Interviewer: An arginine on one of the target's helices meets three residues of the starting 87-residue minibinder. The target is a bacterial type-4 uracil-DNA glycosylase.

Target sequence: MSLAPVAPVQRVAPQQDASPDRKASPAPAEPAASPSSSPRAPVAQGSESKAERLEALRKIVTPCRLCEHLAASRTQTVFGVGNPDCDIMFVGEAPGADEDKQGEPFVGAAGQLLTKMIAAMGITRADVYIANVLKCRPDMPAGASGNRKPQPAEMRTCLPYLQEQIAIIQPKVLVALGLTAIEGLRGVQPGTITLSKMRGQFTEFEGIPLMPTFHPAYLLRNQAITEKRKAWEDLMKVMKVAGLPISERQRNYFLAK

Starting binder: MSFKEAYKEILKDYQQQKAKYKSAVELGLKEVKKLEKTPEVKESIKTLKNQIKEINKLGEKQALDGSFVDEIQDALIEIKEKILKNQ

The predicted pose of the binder on its target:
Amino acid sequence: MSLAPVAPVQRVAPQQDASPDRKASPAPAEPAASPSSSPRAPVAQGSESKAERLEALRKIVTPCRLCEHLAASRTQTVFGVGNPDCDIMFVGEAPGADEDKQGEPFVGAAGQLLTKMIAAMGITRADVYIANVLKCRPDMPAGASGNRKPQPAEMRTCLPYLQEQIAIIQPKVLVALGLTAIEGLRGVQPGTITLSKMRGQFTEFEGIPLMPTFHPAYLLRNQAITEKRKAWEDLMKVMKVAGLPISERQRNYFLAK
Amino acid sequence: MSFKEAYKEILKDYQQQKAKYKSAVELGLKEVKKLEKTPEVKESIKTLKNQIKEINKLGEKQALDGSFVDEIQDALIEIKEKILKNQ
């Protein structure tokens, strides 16, 4: 398991056809020549914003065909969406059918619930970053429905892109949504860990606090107030690490009256 | 192998997967019902019954979602541990 060097040296290199900006650019003089800020001094040489670095990575990920069977079946890759300067980053397992069609993570029914969970924290999807371990929808044969679990080999192949996203964003906290996301992040085989044992307790990923919690799809299948309360308690711990205020009303969400 | 034959094999695999998980959950339910009815055991029974119900709702061409597979595996591992602890 290689953390830093895997970020991409090799996978980025094969994508050199989608290479760095070909504009003749002495470093920051060109950004200063663009309409960045007329009344201010030119932007300092040699530094790229998180948004610029993510966009460069997106250009590499968009045409990726490392998992040929997935590339052949998908509509498009699903890179991730949100605030590159966020404090909180959510990580799921893989795009489903709706995400594959729309090109954004968590836009189906589970994604709509995630949006409500984020709103319950007092923030919006625009305040966070959302991504998956896998950038491609796992393949399904024609006429079949459902969203199969990613295979470990698929996750290992795709993980370096997520590692690079995390390295660029450097959020204060990561939230792993469901067991498969945790398996992908940690590189472990199915059956070696359980969500019931890991959920609600911080671990870490590359020095960043990581909170495992339920995948929103679980909460759609099991709407018991006690399960919603478990998920909410996990998110309140995330809020504390991220420095978000927790009101008395929020502390009491999903408690039995 | 023709496209029609390849398609039939894929559908057979989905039916076998659903049957495999349903059988495992039914077996787990049978075993957990033998245990003393603590709150934890009662919750496990409810979970497994709901999982059987959700599997039975799946259409012929509908595969198990990955998150549901994870939920089932998690529940079965916990029950195995409860059974071993009881012995």

How does the binder sit?

Designer: Its fourth helix meets that arginine, R221, through S67, F68 and E71, and the preceding loop hydrogen-bonds to target S145 and N147. All structures and binding outcomes here are computed, not measured.

Interviewer: Take Q51L, A63M and I77Y together. Binder Q51 has no steady contact, A63 forms a backbone hydrogen bond with target S145, and I77 rests on target T194.

Designer: Predicted affinity rises sharply, making this the best design so far. The pose shifts: M63 keeps the backbone bond and adds target M140, P141 and A144, Y77 stays on T194, and L51 makes no lasting contact. The extra nonpolar packing may help, but no single substitution can take the credit.

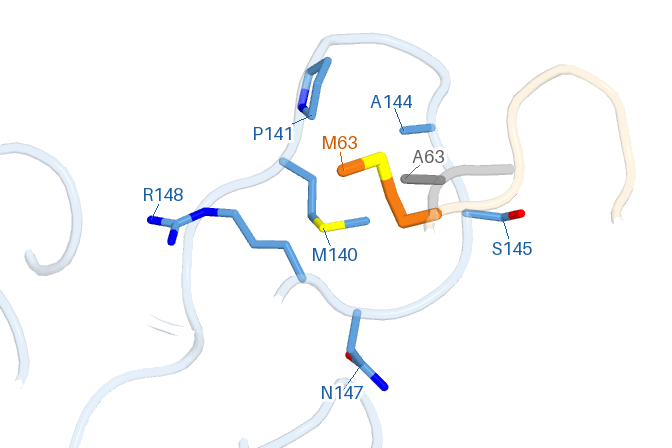
A63M near target M140, P141, A144 and S145, with the old side chain gray, the new one orange and target residues blue. These views use one predicted model apiece and draw its polar contacts as dashes; the description keeps to bonds found in a majority of the models.

Interviewer: What about adding Q62L, S67Y and F68E? Q62 grazes target S145, S67 touches target H215 and A217 and hydrogen-bonds to R221, and F68 lies against R221.

Designer: The variant ranks far lower, and its placement is too uncertain to read contacts. Tyrosine might crowd the serine's space, but any of the three could be responsible.

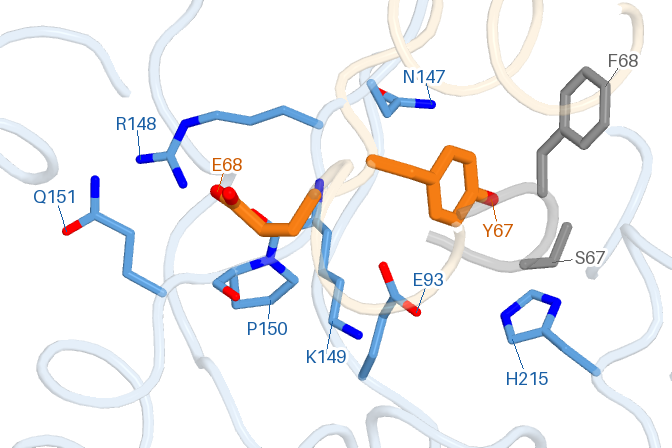
S67Y and F68E laid onto the earlier pose, near target N147, K149 and H215.

Interviewer: And V32A with Q62R? V32, in the binder's second helix, has no steady target contact, while Q62 brushes S145.

Designer: The pair is predicted to bind far worse. R62 still only brushes S145, but the pose moves, and binder L11 leaves target P190 and G191 for P141.

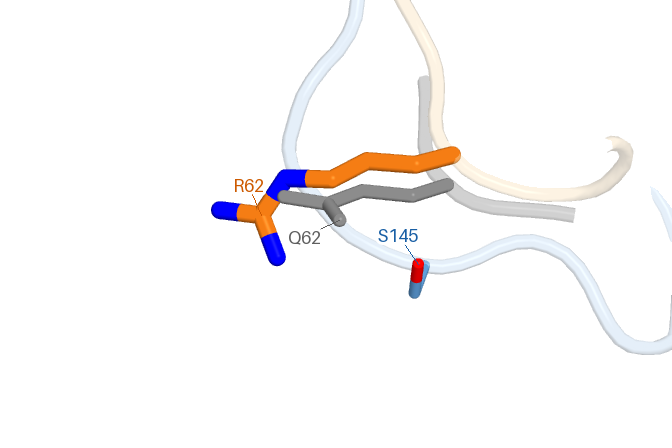
Q62R beside target S145.

Interviewer: What does V32A do alone?

Designer: Predicted affinity falls steeply, so Q62R isn't needed for a large loss. A32 stays clear of the target, yet binder L11, Y14 and Q16 each lose a contact. Valine may support the fold that positions them, so it stays.

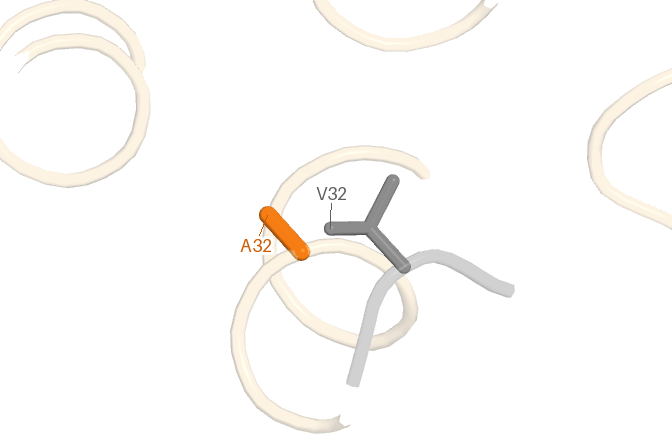
V32A, with no target residue close enough to draw.

Interviewer: How about M63I? The methionine lies against target M140, P141 and A144.

Designer: It is predicted to be advantageous and joins the best design so far. I63 keeps M140 and the S145 backbone bond, and now meets target G146 and R148. Binder G66 regains a backbone bond to N147, and Y14 picks up target K149 and P150. The stiffer, branched side chain may settle the two loops together.

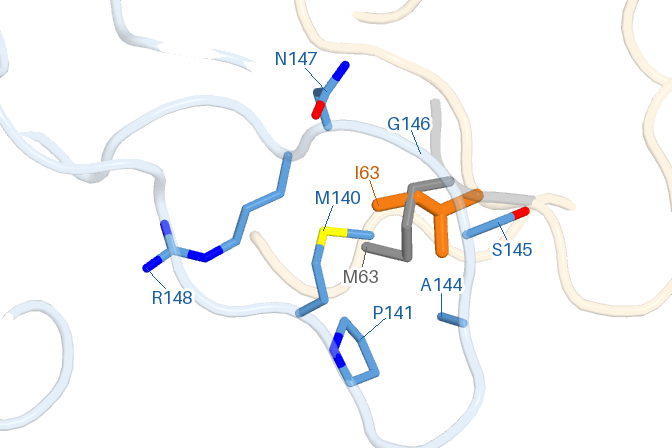
M63I among target M140, S145, G146 and R148.

Interviewer: What happens with Y14L? That tyrosine spans target K149, P150, Q151 and P152.

Designer: It ranks lower and is dropped. The pose shifts, and L14 touches only target P141. Leucine probably can't cover that proline-rich stretch as a flat ring does.

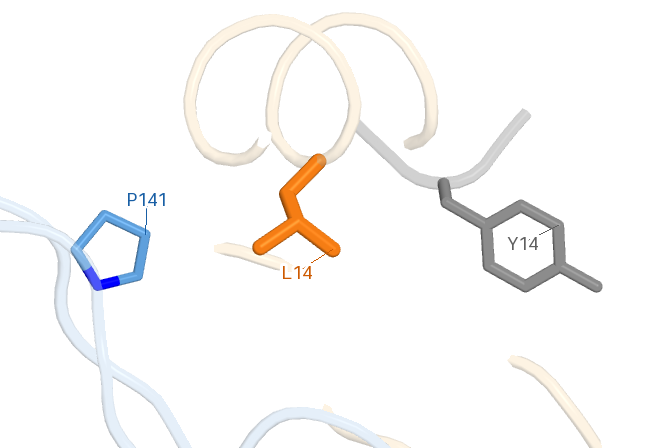
Y14L near target P141, with the old binder laid onto the new pose.

Interviewer: And I63L, where isoleucine contacts target M140, G146 and R148?

Designer: It is predicted to be severely damaging, and no reliable pose emerges, so contacts can't explain it. Leucine is the same size but branches farther from the backbone, which suggests shape matters here.

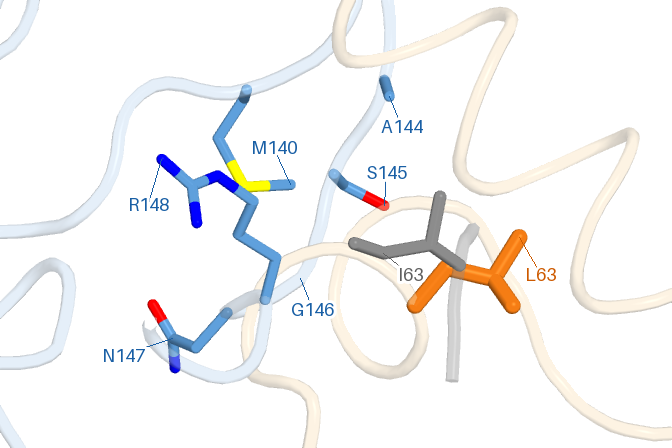
I63L laid onto the earlier pose, beside target M140, G146 and R148.

Interviewer: What about I63G, removing that same side chain?

Designer: Predicted affinity falls sharply, again without a dependable pose. Glycine offers no side-chain packing and may loosen the loop. Isoleucine stays.

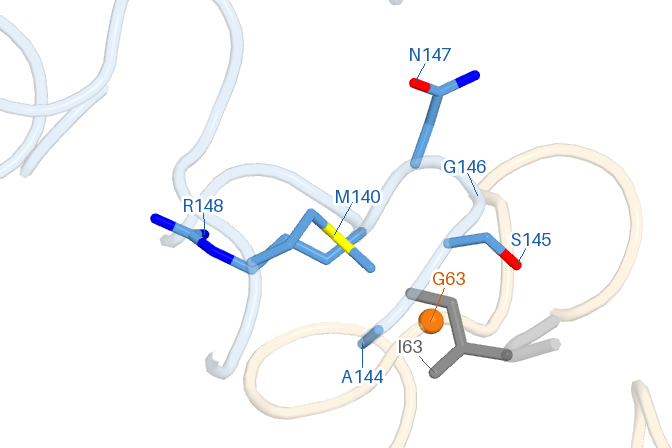
I63G near target M140, S145 and R148.

Interviewer: Consider Q17Y with S67D. Q17 has no steady contact, while S67 touches target H215 and hydrogen-bonds to R221.

Designer: This variant is predicted to bind better and becomes the best design so far. Y17 rests on target P141, and D67 contacts H215 and A217 and forms a salt bridge with R221. A ring on proline and an acid beside arginine are both plausible gains, but neither is isolated.

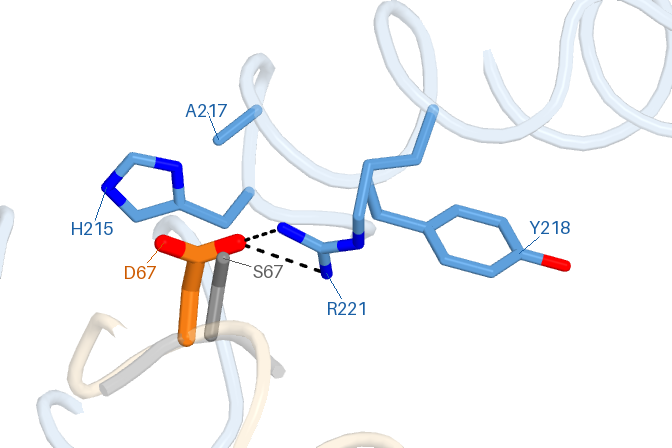
S67D beside target H215, A217, Y218 and R221.

Interviewer: And E54R? That glutamate, in the binder's third helix, has no lasting target contact.

Designer: It ranks far lower and isn't kept. R54 puts a positive charge near target R221, and binder D67 loses H215. Repulsion is the likely cause.

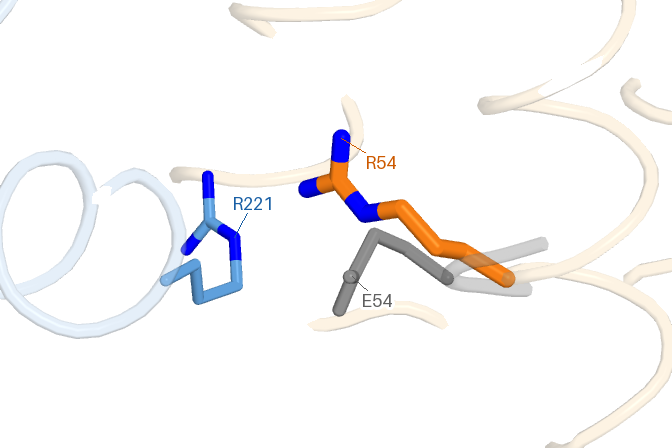
E54R near target R221.

Interviewer: How does Q16D fare? The glutamine lies against target R148 and hydrogen-bonds to the backbone of K149.

Designer: Predicted affinity falls, so glutamine stays. D16 keeps R148 but loses the hydrogen bond, and binder Y14 and Y17 lose packing. Despite the positive charges nearby, the longer, neutral amide seems to fit better.

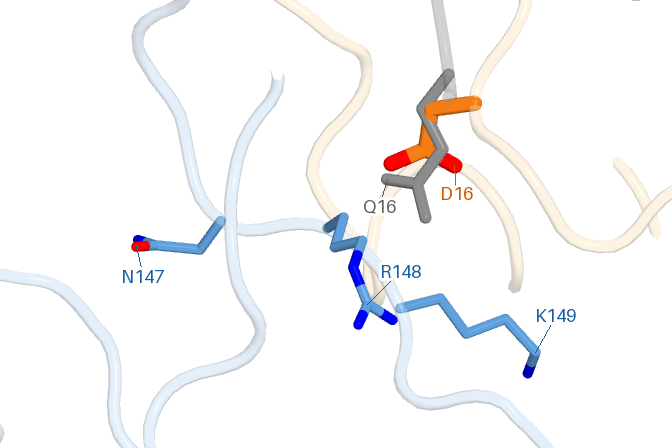
Q16D beside target N147, R148 and K149.

Interviewer: What of Y7R with K61A? Y7 skims target G191, and K61 bonds to S145 backbone to backbone.

Designer: The pair is predicted to bind worse and is left out. R7 skims target P141, and A61 keeps the backbone bond. Binder L11 loses G191 and D67 loses A217, but these small changes don't reveal which substitution is responsible.

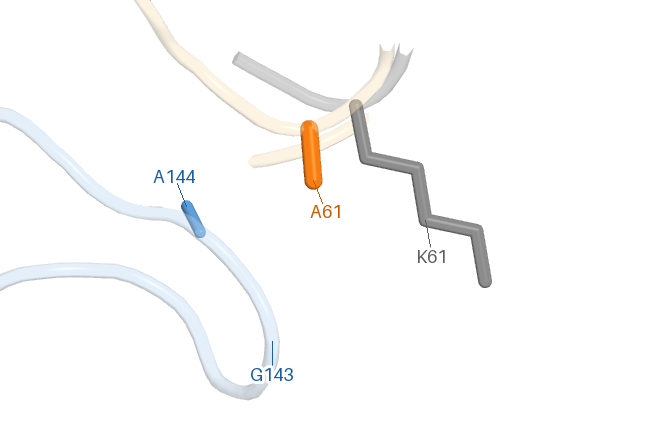
K61A near target G143 and A144, with the old binder laid onto the new pose.

Interviewer: And Y77F, where tyrosine rests on target T194?

Designer: It is predicted to be tolerated, ranking about the same. F77 also rests on T194, so the hydroxyl appears dispensable. With no gain, tyrosine remains.

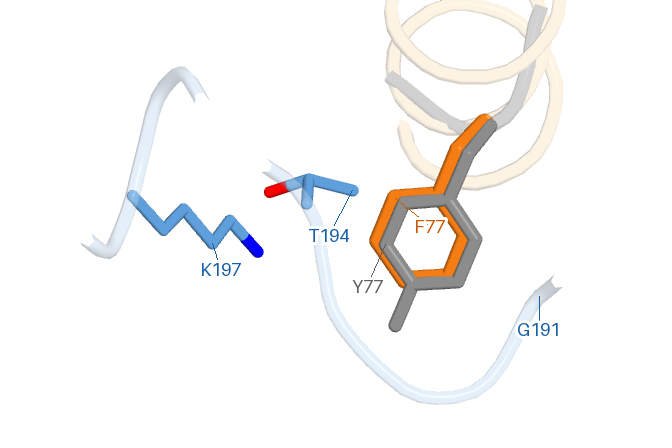
Y77F near target G191, T194 and K197.

Interviewer: What about Q16E with E78F? Q16 holds target R148 and K149, and E78 hydrogen-bonds to target T194 and S196.

Designer: The variant ranks far lower. Neither new residue keeps a steady contact, and binder Y14 and Y17 lose their packing on target P150 and P141. Losing hydrogen bonds at both positions probably matters, though their shares can't be separated.

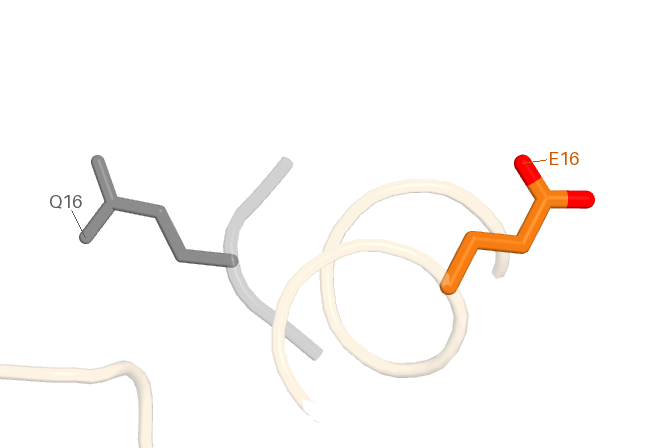
Q16E with the old binder laid onto the new pose and no target residue close enough to draw.

Interviewer: Which design comes out best overall?

Designer: The one carrying Q17Y, Q51L, A63I, S67D and I77Y, which is predicted to bind far better than the start.

Final binder: MSFKEAYKEILKDYQQYKAKYKSAVELGLKEVKKLEKTPEVKESIKTLKNLIKEINKLGEKQILDGDFVDEIQDALYEIKEKILKNQ

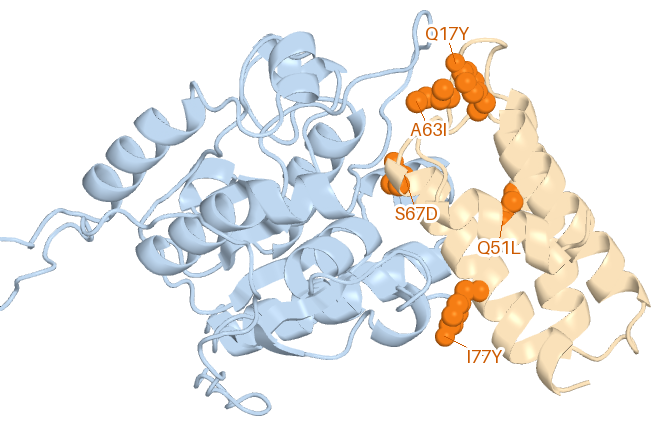
The final complex, with the target pale blue, the binder pale orange and side chains that differ from the start as orange spheres.

Interviewer: So what does this target want from a binder?

Designer: Along the target loop from M140 to P152, the predictions favor isoleucine at binder position 63, tyrosine at 14 and glutamine at 16, with backbone bonds to S145 and N147. Tyrosine at 17 and aspartate at 67 are favored as a pair.

In the fourth helix, the favored design sets D67, F68 and E71 against target R221, D70 against K149 and T180, and D74 and E78 against the T194 to S196 stretch, though none of these is changed alone. Either tyrosine or phenylalanine suits position 77.

The predictions argue against leucine or glycine at 63, leucine at 14, an acid at 16, a positive charge at 54 near R221, and trimming V32 to alanine, even though it lies away from the interface.